Q: Which surface of bacterial integration host factor subunit beta does this nanobody cover?

The target: MSISKKELIRRIAQRNGQDTKVIETILDDTLEEIYQSLKAGESVNLRNFGTFYIKVYPTSAKFKFNPSQRLRKLFNWSSSYKGDI

The starting nanobody: QVQLQESGGGLVQAGGSLRLSCTTSGFTSNIIVVSWFRQAPGEEREFVGAIYTRDDSTYYADSVKGRFTISRDNAKNTFYLQMNSLKTEDTAVYYCAAFVKGPRGSDDLPLGFYWGQGTQVTVSS

This is the structural model for those sequences.
Amino acid sequence: MSISKKELIRRIAQRNGQDTKVIETILDDTLEEIYQSLKAGESVNLRNFGTFYIKVYPTSAKFKFNPSQRLRKLFNWSSSYKGDI
Amino acid sequence: QVQLQESGGGLVQAGGSLRLSCTTSGFTSNIIVVSWFRQAPGEEREFVGAIYTRDDSTYYADSVKGRFTISRDNAKNTFYLQMNSLKTEDTAVYYCAAFVKGPRGSDDLPLGFYWGQGTQVTVSS
């Protein structure tokens, strides 16, 4: 089961007592900035969530996500483990 | 735009040596890795070796390890493939390709690999 962007926006708007159009604009802009950063070869580190980055190999490239320690604790991961997307 | 141009190909006797050059222009500071490939007639393109610009680490296909060496000259924006102990099975068109990160806010330089036009290497017995 997955939730859609629309449902995510609805939950955030309800939590904050905000118009869904306001939340959608901020979310879309956030996603656009992450896109532009990855395109420029920058990692995007979101404290308490994780880091988006690109891993470049000699013949290919892949988008990656490194979960924060907060996310790792959901699976009881040790601090020495580095999860891959 | 990123442009790559290979040069230095030609005809060489088996056991001989040849150095290929890959000269890069446009967004050259955005290059993350340069990879060499080759393609013989009727065959698929195969990986030869690569160099990362971050730390100059190199990687080679098993078929060329110990015979081929990749290096670069940053002042000339040029990458080299030194080929020693050449064999007839090394005959191919050789290509360089660069993975290039794109500038922010511009859609004129897509993130990805950019390819040169190739240079022919022919190894005669």

A: It covers the end of a target helix, from Glu33 to Ala40, and two strands joined by a turn at Pro58 and Thr59. The nanobody's CDR3 lies along the helix and reaches the strands, while its other loops and framework gather around the turn. Numbering is sequential along each chain. All structures and effects on binding here are a prediction model's presumably reasonable guesses, not measurements.

Q: The first round is L111I, in CDR3, where leucine contacts target Lys39 and Phe63. Is the variant predicted to bind more strongly?

A: No, it appears comparable. Isoleucine keeps Lys39 but loses Phe63, suggesting that contact matters little. Only improvements carry forward, so the parent, the best design so far, stays.

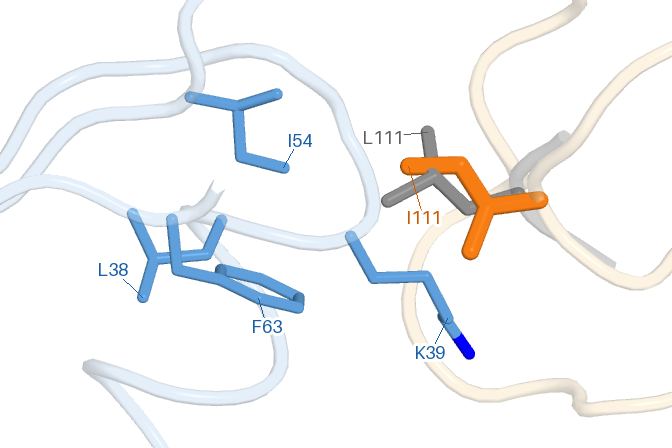
L111I, with the old side chain gray, the new one orange, and target Leu38, Lys39, Ile54 and Phe63 blue. Throughout, dashed lines are the polar contacts of just the one model drawn; the text counts only contacts that most of the models share.

Q: Y52F changes a CDR2 tyrosine that hydrogen-bonds to the backbone of target Val56 and rests against Tyr57 and Pro58. Is that a predicted improvement or regression?

A: Neither; it performs on par. Phenylalanine touches all three, and binder Tyr59 gains contact with target Pro58. The hydroxyl seems dispensable.

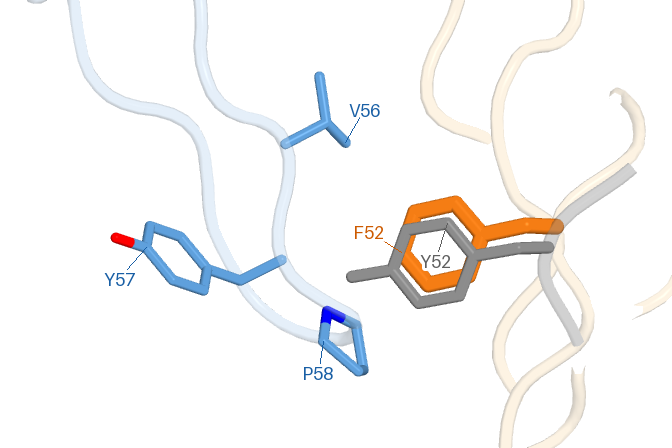
Y52F beside target Val56, Tyr57 and Pro58.

Q: K101W replaces a CDR3 lysine lying against target Ala40 and Gly41. Is predicted binding increased, decreased or unchanged?

A: Increased, and K101W joins the parent. Tryptophan keeps both contacts and adds target Ile54 and Val56. Its broad ring probably bridges the helix end and the hydrophobic strand surface.

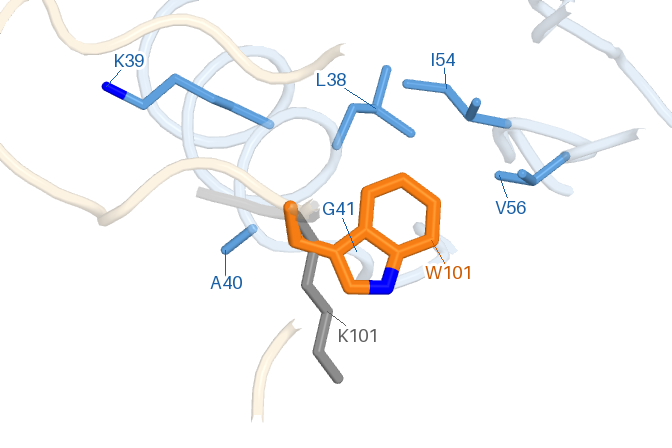
K101W among target Ala40, Gly41, Ile54 and Val56.

Q: F99W, G102A and L111G come together in CDR3. Phe99 touches target Val56 and Ala61, Gly102 bonds backbone to backbone with target Lys39, and Leu111 leans on that lysine. Is the combination neutral?

A: No, it is predicted to be very detrimental. Trp99 and Ala102 keep those contacts, but Gly111 has no steady partner. Binder Pro103 also loses its bond to target Lys39, and binder Phe113 its contact with target Pro58. The loop may shift, though no single change can be blamed.

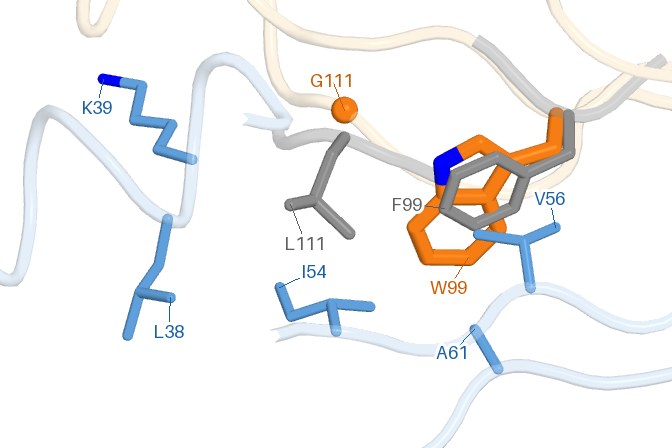
F99W and L111G near target Lys39, Val56 and Ala61.

Q: Phe113 in CDR3 sits against target Pro58, Thr59 and Ser60. Does F113L make the nanobody bind better?

A: No, predicted binding is far worse. Leucine makes no lasting contact, so the turn probably needs the ring's reach and flat face.

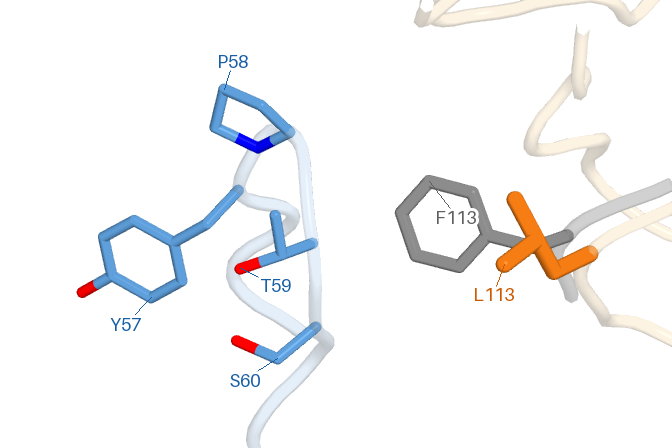
F113L beside target Pro58, Thr59 and Ser60.

Q: Y52V replaces the tyrosine that meets target Val56 and Pro58. Is the variant expected to bind more strongly or more weakly than the parent?

A: Much more weakly. Valine has no stable contact with the target and is probably too short to reach it.

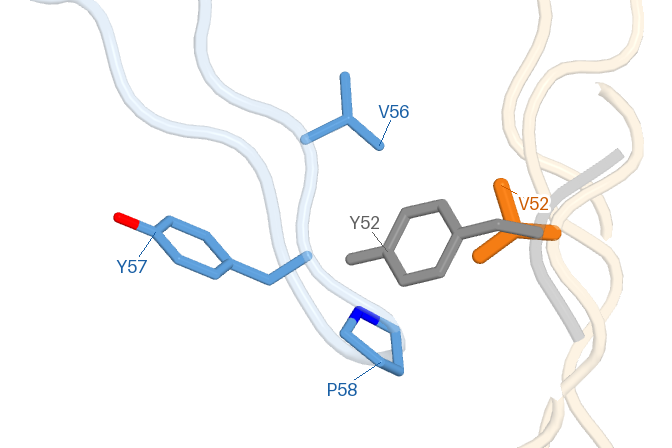
Y52V with target Val56, Tyr57 and Pro58.

Q: Y52M, L111Y and F113V alter residues touching the target's Val56 and Pro58, its Lys39, and its turn, respectively. Is this variant predicted to bind more strongly?

A: No, it appears far weaker, and the nanobody cannot be placed reliably. Losing two rings around the turn is a plausible cause, but the changes are not separated.

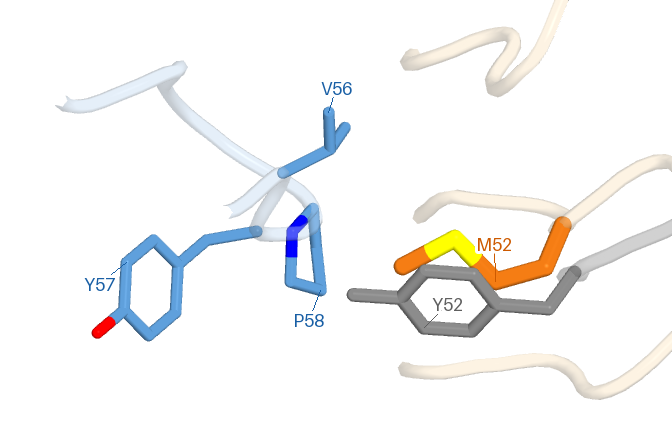
Y52M near target Val56, Tyr57 and Pro58.

Q: Y52L and F113M replace those same rings, while L109S changes a CDR3 leucine that grazes target Lys39. Is this an improvement or a regression?

A: A large predicted regression, with no trustworthy bound arrangement. Hydrophobic side chains alone may not substitute for the rings, although Ser109 could contribute too.

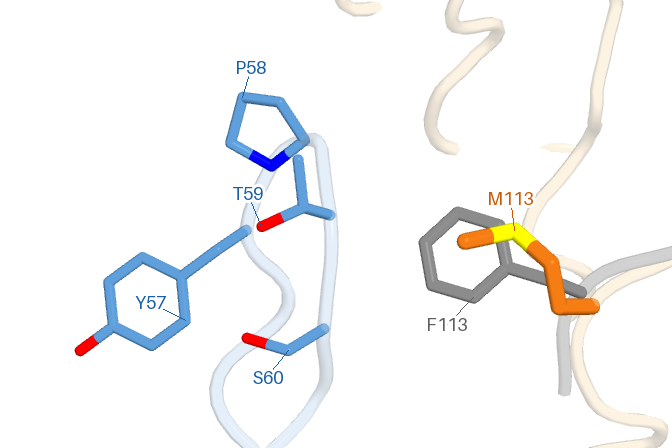
F113M, overlaid on the parent's pose, with target Pro58, Thr59 and Ser60.

Q: Arg104 in CDR3 forms salt bridges with target Glu33 and Glu42 and lies along Gln36 and Ala40. How would you classify the effect of R104H?

A: Predicted binding is sharply decreased. Histidine hydrogen-bonds to Glu33 and touches Gln36, but the salt bridges and Ala40 contact disappear. The shorter side chain may cover this helix face poorly.

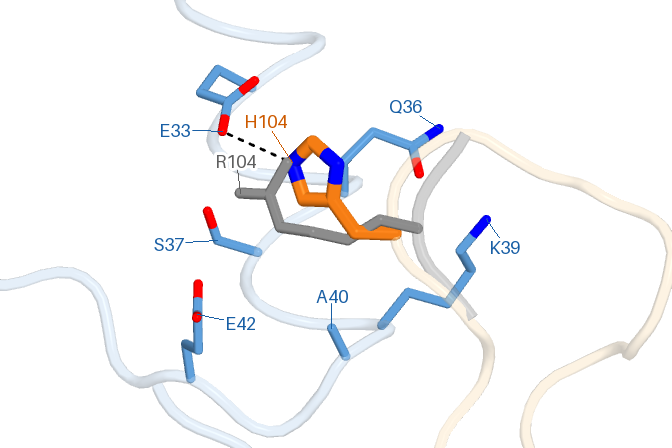
R104H facing target Glu33, Gln36, Ala40 and Glu42.

Q: Y52F returns beside target Val56 and Pro58, with P103W and D107Y in CDR3. Pro103 bonds through its backbone to target Lys39, which Asp107 only brushes. Is this set neutral?

A: Yes, neutral in the prediction. Phe52 retains packing, while Trp103 loses the bond and, like Tyr107, only skims the target. Binder Asp108 gains a hydrogen bond to target Tyr35, and target Pro58 trades binder Phe113 for Tyr59. Gains and losses may cancel.

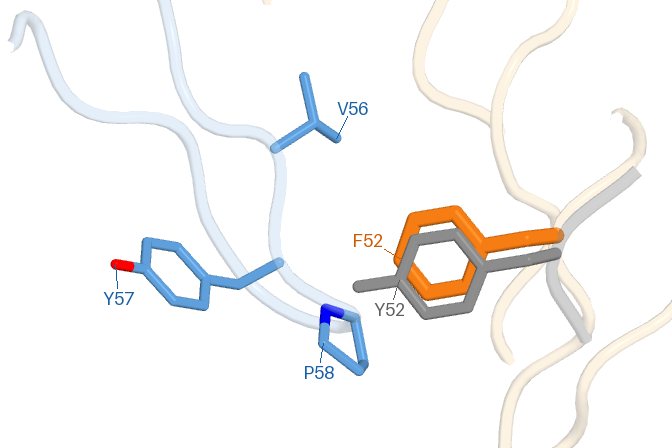
Y52F alongside target Val56, Tyr57 and Pro58.

Q: Does P103L alone, replacing that proline bonded to target Lys39, make the nanobody bind better?

A: Yes, predicted binding goes up, and P103L joins K101W in the parent. The backbone bond remains, while binder Ile32 loses contact with target Val56. These contacts do not explain the gain.

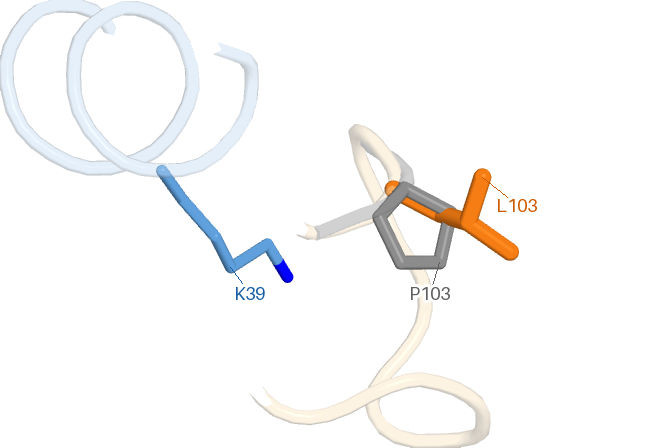
P103L next to target Lys39.

Q: A50T changes a CDR2 alanine against target Pro58. With it come Y52L and F99Y, whose original rings both meet target Val56. Is the variant stronger or weaker?

A: Far weaker, as modelled, with no dependable placement. Crowding at the turn, a lost ring or a buried hydroxyl could each be responsible.

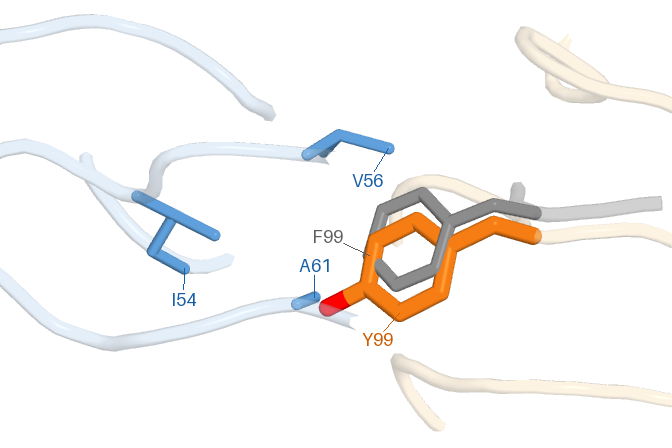
F99Y near target Ile54, Val56 and Ala61.

Q: Y52V recurs in this parent, where the tyrosine still bonds to target Val56 and touches Pro58. Is it predicted to bind more strongly?

A: No, it again appears far weaker. Valine holds no contact, supporting the idea that this position needs a ring's reach.

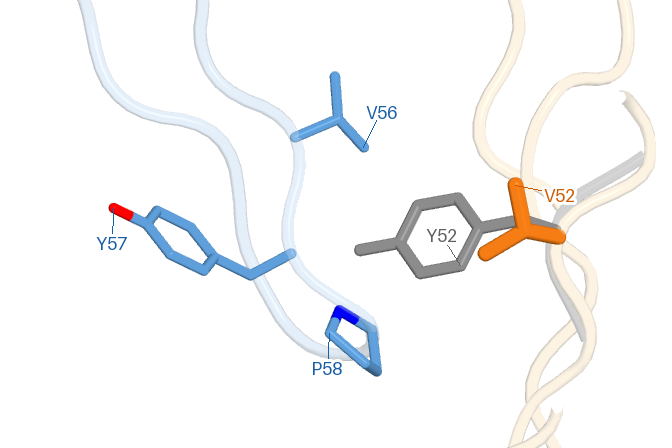
Y52V beside target Val56, Tyr57 and Pro58.

Q: R104Y replaces the arginine that pairs with target Glu33 and Glu42, touches Gln36 and Ala40, and here hydrogen-bonds to Ser37. Improvement or regression?

A: Neither; it is predicted to perform on par, so arginine stays. Tyrosine bonds to Glu33 and touches Gln36, suggesting the salt bridges are not essential. Histidine makes those same contacts yet fares badly, so contacts cannot explain the difference; size might.

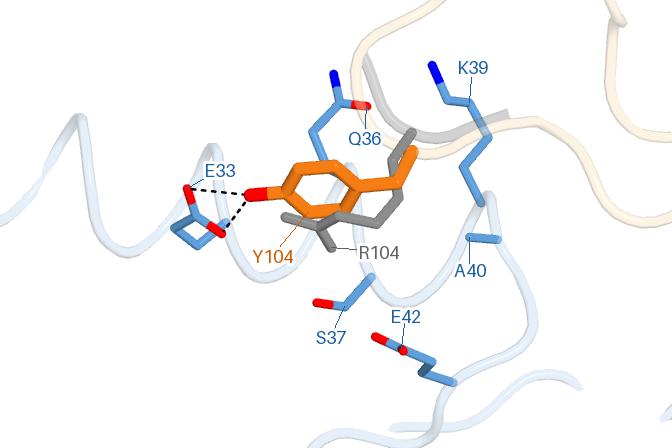
R104Y facing target Glu33, Gln36, Ser37 and Glu42.

Q: F113I replaces the ring against target Pro58, Thr59 and Ser60. Is computed binding increased, decreased or unchanged?

A: Decreased. Isoleucine makes no steady contact, although binder Tyr59 picks up target Pro58. As with leucine, a branched aliphatic side chain seems a poor match for the turn.

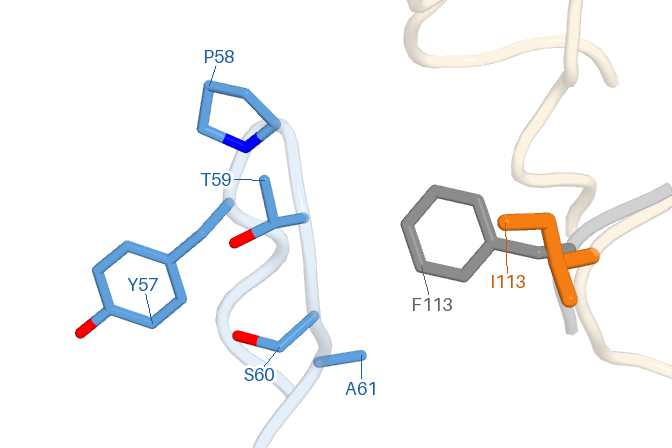
F113I with target Pro58, Thr59 and Ser60.

Q: Binder Phe99 rests on target Val56 and Ala61. Is F99L a neutral change?

A: No, it is predicted to be highly detrimental. Leucine keeps both partners, binder Ile32 regains target Val56, and binder Leu111 loses target Lys39. That hardly explains so large a drop; perhaps leucine fills the space less completely.

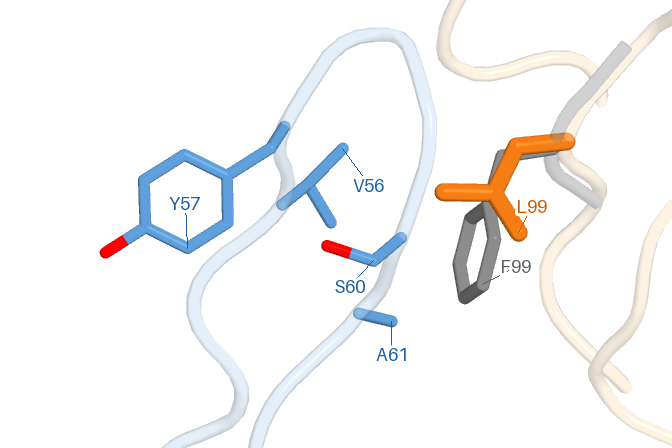
F99L near target Val56 and Ala61.

Q: Y52D and R104A remove side chains that hold the target's strand and helix, and S106Y changes a CDR3 serine whose backbone bonds to target Lys39. Does this bind better?

A: No, it is predicted to bind far worse, and no convincing complex emerges. Weakening both patches at once is a likely reason, though each change's share is unknown.

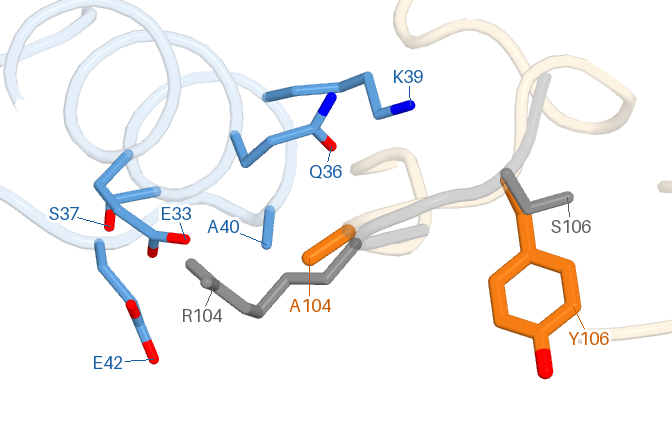
R104A and S106Y by target Glu33, Gln36, Lys39 and Glu42.

Q: I32E changes a CDR1 residue currently without steady contact, while L103I and S106L alter residues whose backbones bond to target Lys39. Is the variant stronger or weaker than the parent?

A: Stronger, by prediction, and all three carry forward. Glu32 touches target Val56, and both backbone bonds persist. The added contact or a better-settled loop may help, but no change is isolated.

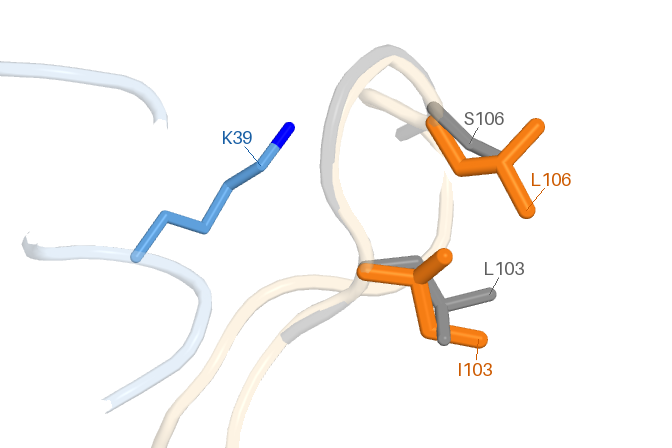
L103I and S106L around target Lys39.

Q: Which design comes out best overall?

A: The one carrying I32E, K101W, P103I and S106L, predicted to bind far better than the start, with a confidently modelled interface.

Its sequence: QVQLQESGGGLVQAGGSLRLSCTTSGFTSNIEVVSWFRQAPGEEREFVGAIYTRDDSTYYADSVKGRFTISRDNAKNTFYLQMNSLKTEDTAVYYCAAFVWGIRGLDDLPLGFYWGQGTQVTVSS

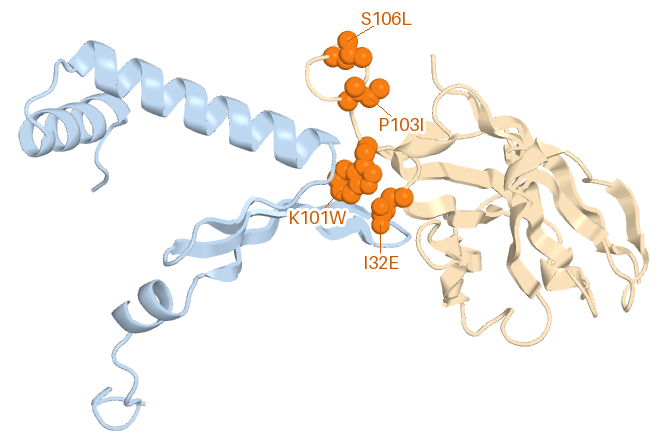
The final complex, with the target pale blue, the binder pale orange, and side chains that differ from the start as orange spheres.

Q: What does this target want from a binder?

A: The predictions favor aromatic rings around its strands and turn: tyrosine or phenylalanine at binder position 52, phenylalanine at 99 and 113, and tryptophan at 101 to span helix and strand. Binder Ser35, Phe37, Phe47 and Ala50 also cradle the turn, though none is varied alone.

Along the helix, they favor a long side chain at binder position 104 that can bond to target Glu33, either arginine or tyrosine. The backbones of binder residues 102, 103 and 106 hold target Lys39, joined in the best design by a salt bridge from binder Asp107. Leucine is preferred over proline at 103, and isoleucine there does well together with Glu32 and Leu106.

They disfavor histidine at 104 and aliphatic replacements for the rings at 52, 99 and 113, even when the replacement is hydrophobic.